Biochemist: The target is a biotin-requiring enzyme from Eubacteriales, or possibly one domain of it, and the binder is an 80-residue miniprotein.

Target sequence: MKKYRISLNGKTYEVEVEEINEVNDKVEAKEPSKTVEKVTPITQKKTSSQGEDVKAPMPGNIISINVNEGDNVKSGEVLLILEAMKMENEIVAPVDGKISSINISKGASVAAGDVLITIS

Starting binder: SSAEEARLRRLARRLVRRLERETRGMGAIAAAAPMIPAMMRMRAYDEDEGRPLSEGEMRVLRRAMMREIQFAYHRRLRQQ

Predicted structure:
């Protein structure tokens, strides 16, 4: 375990993370998964036909938009760059899907909570 | 290296999960708003090596934290 000390807003956190070498082959020191099966899908009907809104987490300016309407994206893929607090912040897709609308343009100013992109 | 980046991504995930627990009961925007300024002022030390993280390591950590903050925000929205 590798130990870090993090100072955030005057509070201190001690965090341990696993040390995994990249040359770590699949030496099965632990049980593999018989993992993963999807739990049975819940048959609840969820007809929210609207897509997922990607909202600005903070105010800032749009530096670039890295996707187009109709593009398929994966969770974690960079959609746009938002400049805030003198940092370039990558805004990423929260889910897999298709870009159904882009609600802002390069150079625009946005506020926290503004819908930037809709994914369906 | 990619192993170091993966470790920093795990660190980011654990930090954000702790911050999520501290903001329990807040709306998604209200919970995310303080995390971002805190991340900008964050300092990090590697206790096993006894040194602060380098500028490159801090860049990776902040980038990973920003990503995790966005996922945490979305999780809170989905809890309806």
């Amino acid at each position: 375990m590798k130990k870090y000390r993090i100072s955030l807003n005057g509070k201190t956190y001690e965090v341990e993370v696993e040390e995994i070498n990249e040359v770590n082959d699949k030496v099965e020191a632990k049980e593999p998964s018989k993992t993963v099966e999807k739990v049975t899908p819940i048959t609840q009907k969820k007809t929210s036909s609207q897509g997922e809104d990607v909202k600005a987490p903070m105010p800032g300016n749009i530096i670039s938009i890295n996707v187009n309407e109709g593009d398929n994206v994966k969770s974690g893929e960079v959609l746009l760059i938002l400049e805030a607090m003198k940092m370039e912040n990558e805004i990423v897709a929260p889910v897999d899907g298709k870009i159904s609308s882009i609600n802002i343009s390069k150079g625009a100013s946005v506020a926290a909570g503004d819908v930037l992109i809709t994914i369906s | 290296s990619s192993a170091e980046e993966a470790r920093l991504r795990r660190l980011a995930r654990r930090l954000v999960r702790r911050l999520e627990r501290e903001t329990r009961g807040m709306g998604a925007i209200a919970a995310a708003a303080p995390m971002i300024p805190a991340m900008m002022r964050m300092r990090a030390y590697d206790e096993d090596e006894g040194r602060p993280l380098s500028e490159g390591e801090m860049r990776v950590l902040r980038r990973a934290m920003m990503r995790e903050i966005q996922f945490a925000y979305h999780r809170r929205l989905r809890q309806q």

Where does the binder sit?

Structural biologist: Its first helix and short strand lie against the target's N-terminal strands, roughly K2 to V17. Its second helix meets the target's loops around P57 and M85, and its third reaches target K55 and E90 to P94. All structures and binding effects here come from computer modelling rather than measurement. Each variant is compared with the incumbent, the best design so far.

Biochemist: Binder loop residue E47 makes a backbone hydrogen bond with target K3 and a salt bridge with R5, but sits near the like-charged E14. Does E47L gain or lose affinity?

Structural biologist: Neither; predicted affinity is about unchanged, so E47 stays. The binder shifts, and leucine lies against target R5, T12, Y13 and E14, with a backbone bond to T12. New contacts may offset those lost.

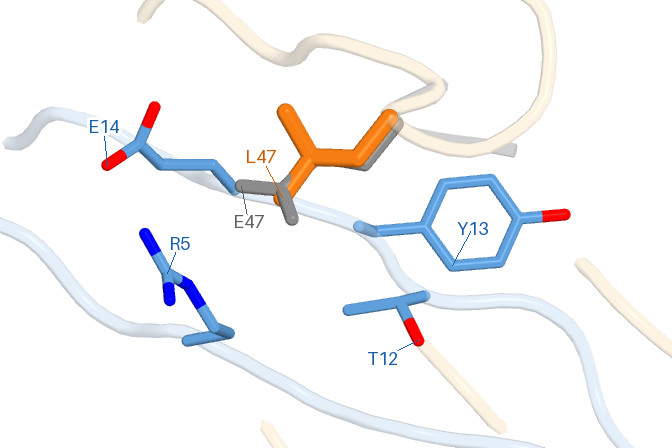
E47L near target R5, T12, Y13 and E14, with the old binder overlaid on the new pose, the old side chain gray, the new one orange and target residues blue. Only one of the repeated predictions is pictured each time, with dashes for its possible hydrogen bonds; the text goes by what most predictions agree on, which may be fewer bonds.

Biochemist: A44, in the binder's strand, only grazes target R5 and I6. Evaluate the effect of A44V on affinity.

Structural biologist: Predicted affinity increases, and this variant becomes the incumbent. Valine rests against target Y4 and I6. It probably fills hydrophobic space that alanine leaves open, and its beta-branched shape suits a strand.

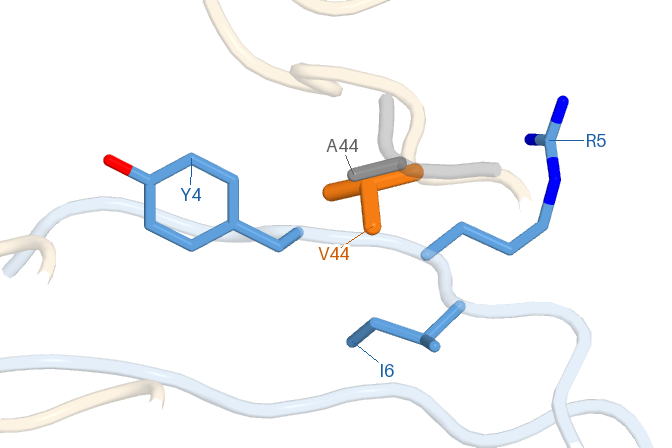
A44V with target Y4, R5 and I6.

Biochemist: I36, in the binder's second helix, touches target M58 and M85. Does I36L strengthen or weaken the complex?

Structural biologist: It does neither in the model, and I36 stays. Leucine meets the same two methionines, whose flexible side chains may accommodate either shape.

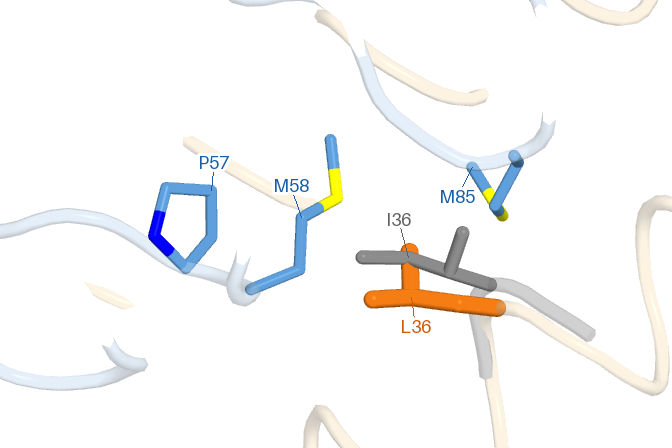
I36L with target P57, M58 and M85.

Biochemist: Y45, in the binder's strand, lies against target R5 and shares a backbone hydrogen bond with it. Is Y45M harmful or helpful?

Structural biologist: Harmful, the prediction suggests, so it is dropped. Methionine finds no stable contact with the target. Losing both the packing and the strand pairing at R5 is the likely cost.

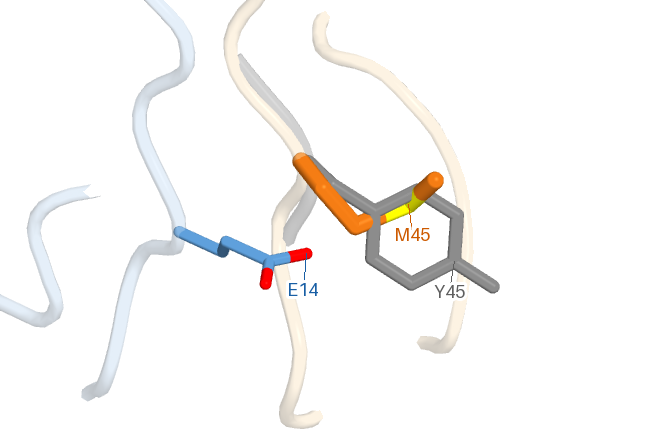
Y45M and target E14, with the old binder overlaid on the new pose.

Biochemist: Starting again from that tyrosine against target R5, would Y45L tighten or loosen the grip?

Structural biologist: Loosen it, by prediction, so tyrosine stays. Leucine keeps the backbone bond but not the packing against R5, which suggests that the side chain matters too.

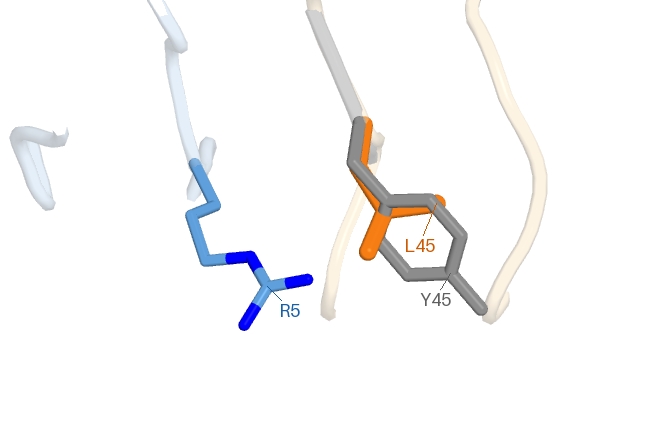
Y45L with target R5.

Biochemist: A6, in the binder's first helix, has no consistent target contact. Is A6V better, worse or the same as the incumbent?

Structural biologist: Computed binding is about the same, and the incumbent stands. Valine reaches target I20, while binder R7 loses its packing with target Y4. The new peripheral contact seems to bring no net benefit.

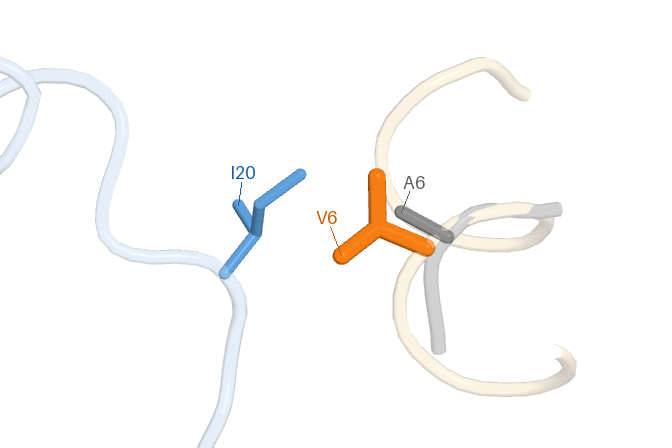
A6V with target I20.

Biochemist: M42, in the loop before the binder's strand, rests on target L8. Tell me whether M42Q gains or loses affinity.

Structural biologist: It is predicted to lose affinity and is set aside. Glutamine only brushes target I6, S7 and L8. Although similar to methionine in length, it ends in a polar amide, probably a poor partner for leucine.

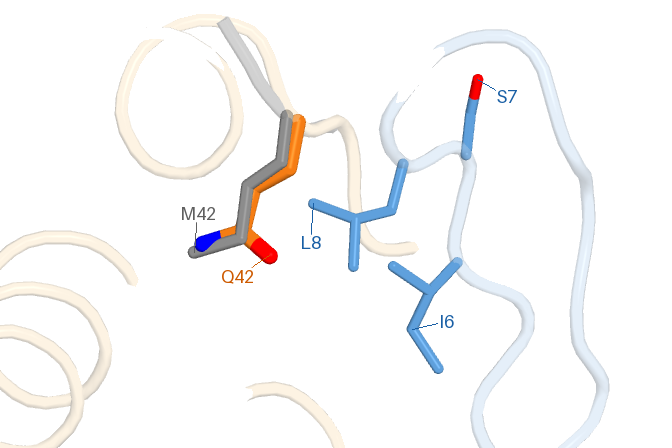
M42Q with target I6, S7 and L8.

Biochemist: A32, in the binder's second helix, is just within reach of target P57. What effect does A32V have on affinity?

Structural biologist: Modelled affinity increases, so V32 joins V44 in the incumbent. Valine still makes only glancing contact with P57, and binder R63 loses its salt bridge to target E90. Extra nonpolar bulk near the proline may help, but the contacts don't explain the gain.

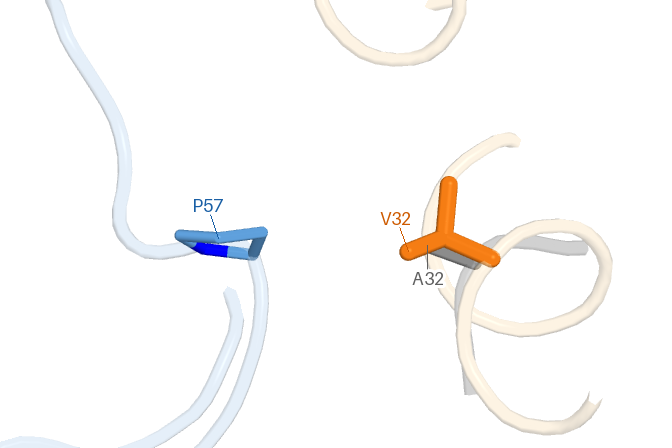
A32V with target P57.

Biochemist: R13, in the binder's first helix, makes no lasting contact with the target. Does R13Q strengthen or weaken the complex?

Structural biologist: Neither, as predicted, and R13 remains. Glutamine doesn't engage the target either, which presumably is why the charge matters little.

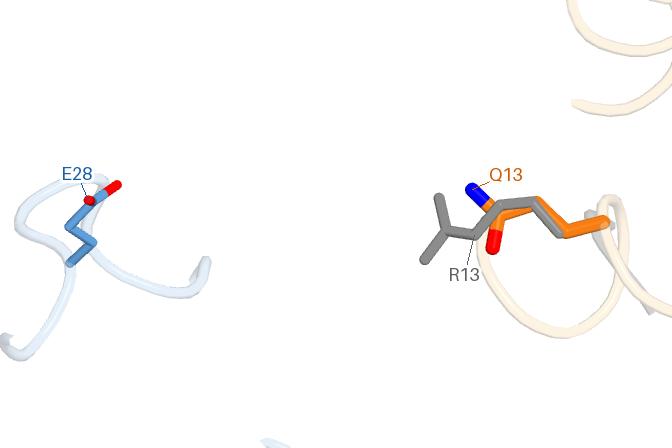
R13Q with target E28.

Biochemist: Binder Y45 still packs and pairs with target R5. With V32 in place, is Y45M harmful or helpful?

Structural biologist: Apparently harmful again in the model, and it is not kept. The binder changes pose, and methionine makes a backbone bond with target E14 instead. Binder R7 also leaves target K2, Y4 and V17 for K11 and Y13. Tyrosine may help hold the strands in register.

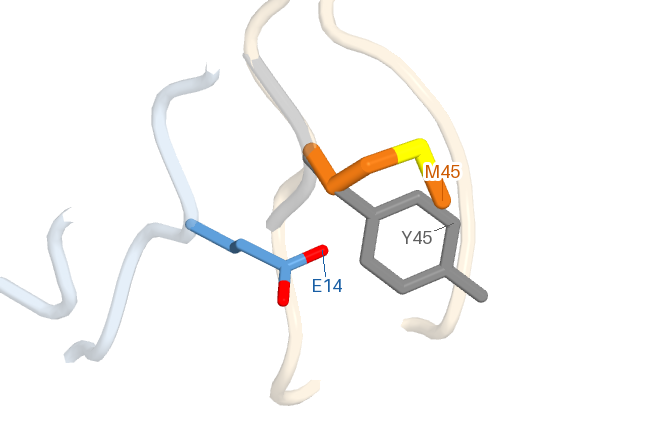
Y45M and target E14, with the old binder overlaid on the new pose.

Biochemist: A3, near the start of the binder's first helix, has no regular target partner. Would A3Y tighten or loosen the grip?

Structural biologist: Likely neither, by the calculation, so alanine stays. The ring merely skims the target's I20 and E22, probably too lightly to matter.

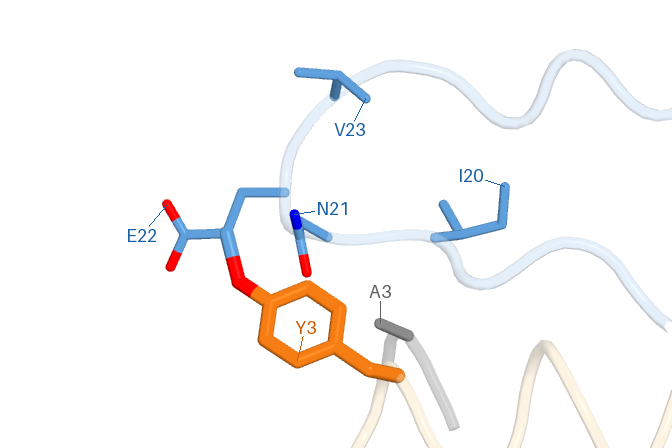
A3Y with target I20, N21, E22 and V23.

Biochemist: H74, in the binder's third helix, touches target V54 and P94 and hydrogen-bonds to the backbone of K55. Is H74N better, worse or the same for binding?

Structural biologist: Far worse in the prediction, so histidine stays. Asparagine retains only the P94 contact, and neighboring binder Y73 loses its bond to the backbone of target G113. Histidine's ring seems to provide both packing surface and hydrogen-bonding reach that the smaller amide cannot match.

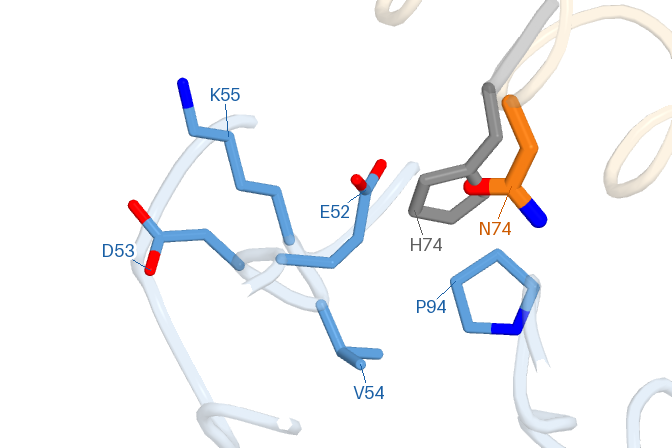
H74N with target E52, D53, V54, K55 and P94.

Biochemist: Binder I36 still touches target M58 and M85. On the incumbent with V32, does I36L gain or lose affinity?

Structural biologist: This time it gains predicted affinity, and L36 is carried forward. Its partners are the same methionines, so the contacts don't explain why. V32, one helical turn away, may favor leucine's shape, though variation between predictions could also account for the differing outcomes.

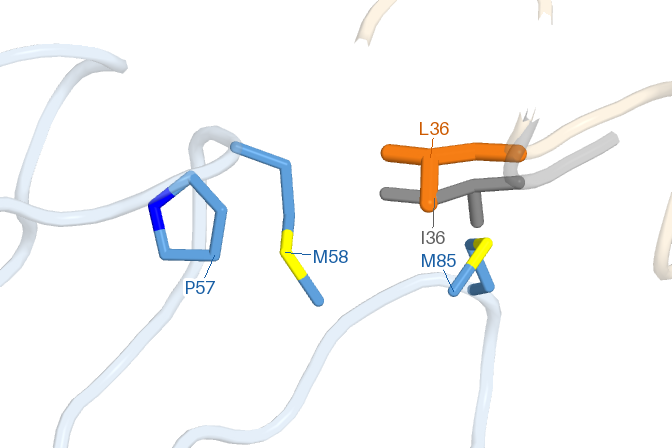
I36L with target P57, M58 and M85.

Biochemist: R7, in the binder's first helix, lies against target K2, Y4 and V17 and hydrogen-bonds to Y4. Evaluate the effect of R7V.

Structural biologist: There is no discernible effect on computed affinity, and R7 is retained. Valine loses the hydrogen bond but touches all three residues, plus target E19. Packing may matter more than charge here.

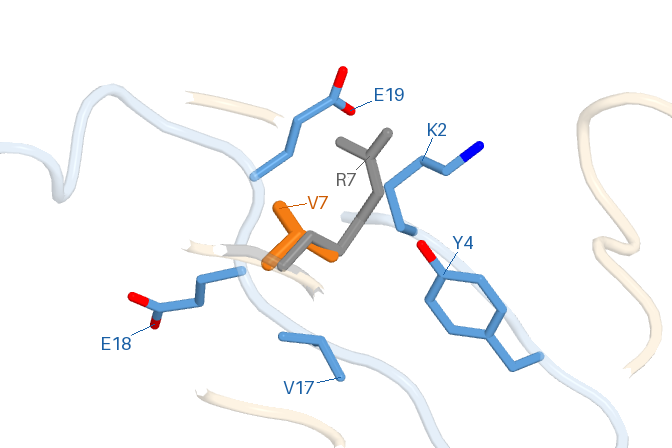
R7V with target K2, Y4, V17, E18 and E19.

Biochemist: R43, in the binder's strand, pairs backbone to backbone with target S7. Does R43E strengthen or weaken the complex?

Structural biologist: It weakens the modelled complex and is discarded. The S7 bond survives, though binder M40 loses contact with target M85. The charge reversal may be unfavorable, but the contacts at this position show no clear cause.

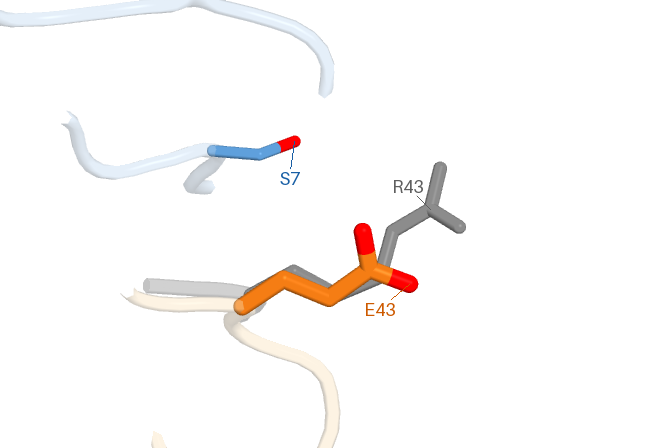
R43E with target S7.

Biochemist: R10, in the binder's first helix, touches target V17 and hydrogen-bonds to the backbone of E18. Is R10F harmful or helpful?

Structural biologist: Neither, the prediction suggests, so the incumbent holds. Phenylalanine keeps the V17 contact but cannot make that hydrogen bond. Its nonpolar surface may compensate.

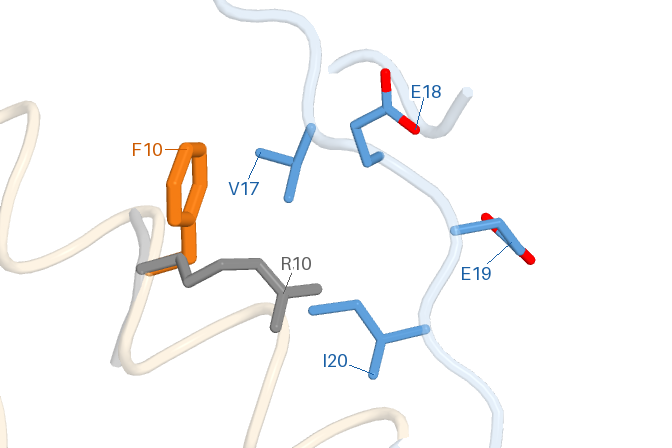
R10F with target V17, E18, E19 and I20.

Biochemist: Back to binder Y45, with its packing and backbone bond to target R5. Would Y45I tighten or loosen the grip?

Structural biologist: Neither is expected, and tyrosine stays. Isoleucine preserves both interactions, unlike leucine or methionine, so a ring appears unnecessary. Tyrosine and isoleucine both favor strands, which may help them hold this position against R5.

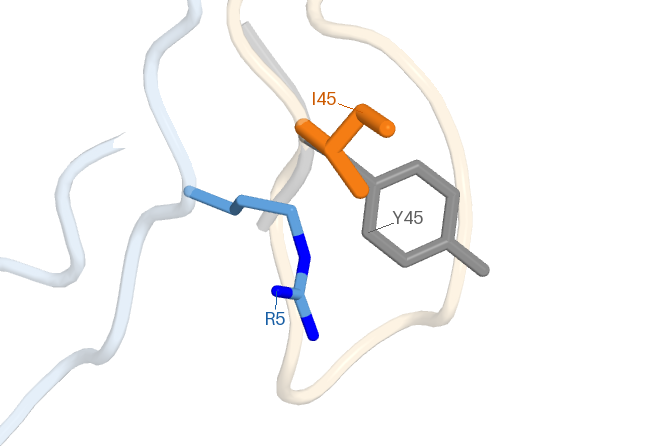
Y45I with target R5.

Biochemist: Y73, in the binder's third helix, lies along target K55, A56 and P57 and hydrogen-bonds to the backbones of A56 and G113. Is Y73F better, worse or the same?

Structural biologist: About the same in predicted binding, so Y73 remains. Phenylalanine keeps the packing and loses both hydrogen bonds, suggesting that the ring contributes more than the hydroxyl.

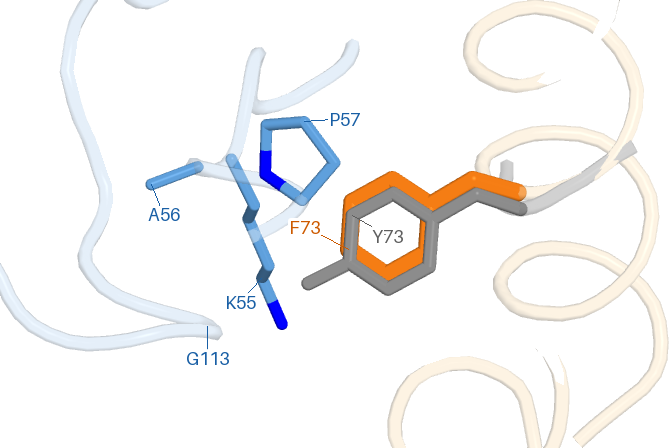
Y73F with target K55, A56, P57 and G113.

Biochemist: Which design is best overall?

Structural biologist: The one carrying A44V, A32V and I36L. It is predicted to bind far better than the starting design, with a confidently modelled interface in which V32 now packs against target P57.

Final binder: SSAEEARLRRLARRLVRRLERETRGMGAIAAVAPMLPAMMRMRVYDEDEGRPLSEGEMRVLRRAMMREIQFAYHRRLRQQ

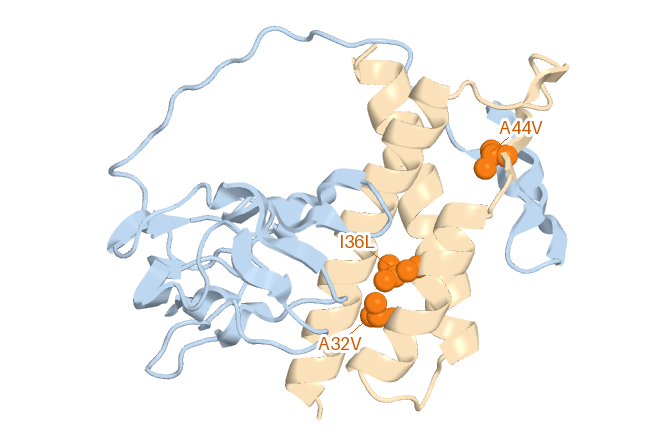
The final complex, with the target pale blue, the binder pale orange and the side chains that differ from the start as orange spheres.

Biochemist: What does this target want from a binder?

Structural biologist: The predictions favor a strand paired with the target's N-terminal strand and supported by nonpolar side chains. On the binder, that means methionine at 42 against target L8, valine at 44 against Y4 and I6, and tyrosine or isoleucine at 45 against R5. In the second helix they favor valine at 32 beside target P57 and, with it, leucine at 36 against M58 and M85. The third helix does well with an aromatic ring at 73 and histidine at 74, which links target V54, K55 and P94.

Binder positions 3, 6, 7, 10 and 13 tolerate the substitutions tried without a predicted gain. The ones to avoid, by these predictions, are glutamine at 42, glutamate at 43, methionine or leucine at 45 and, above all, asparagine at 74.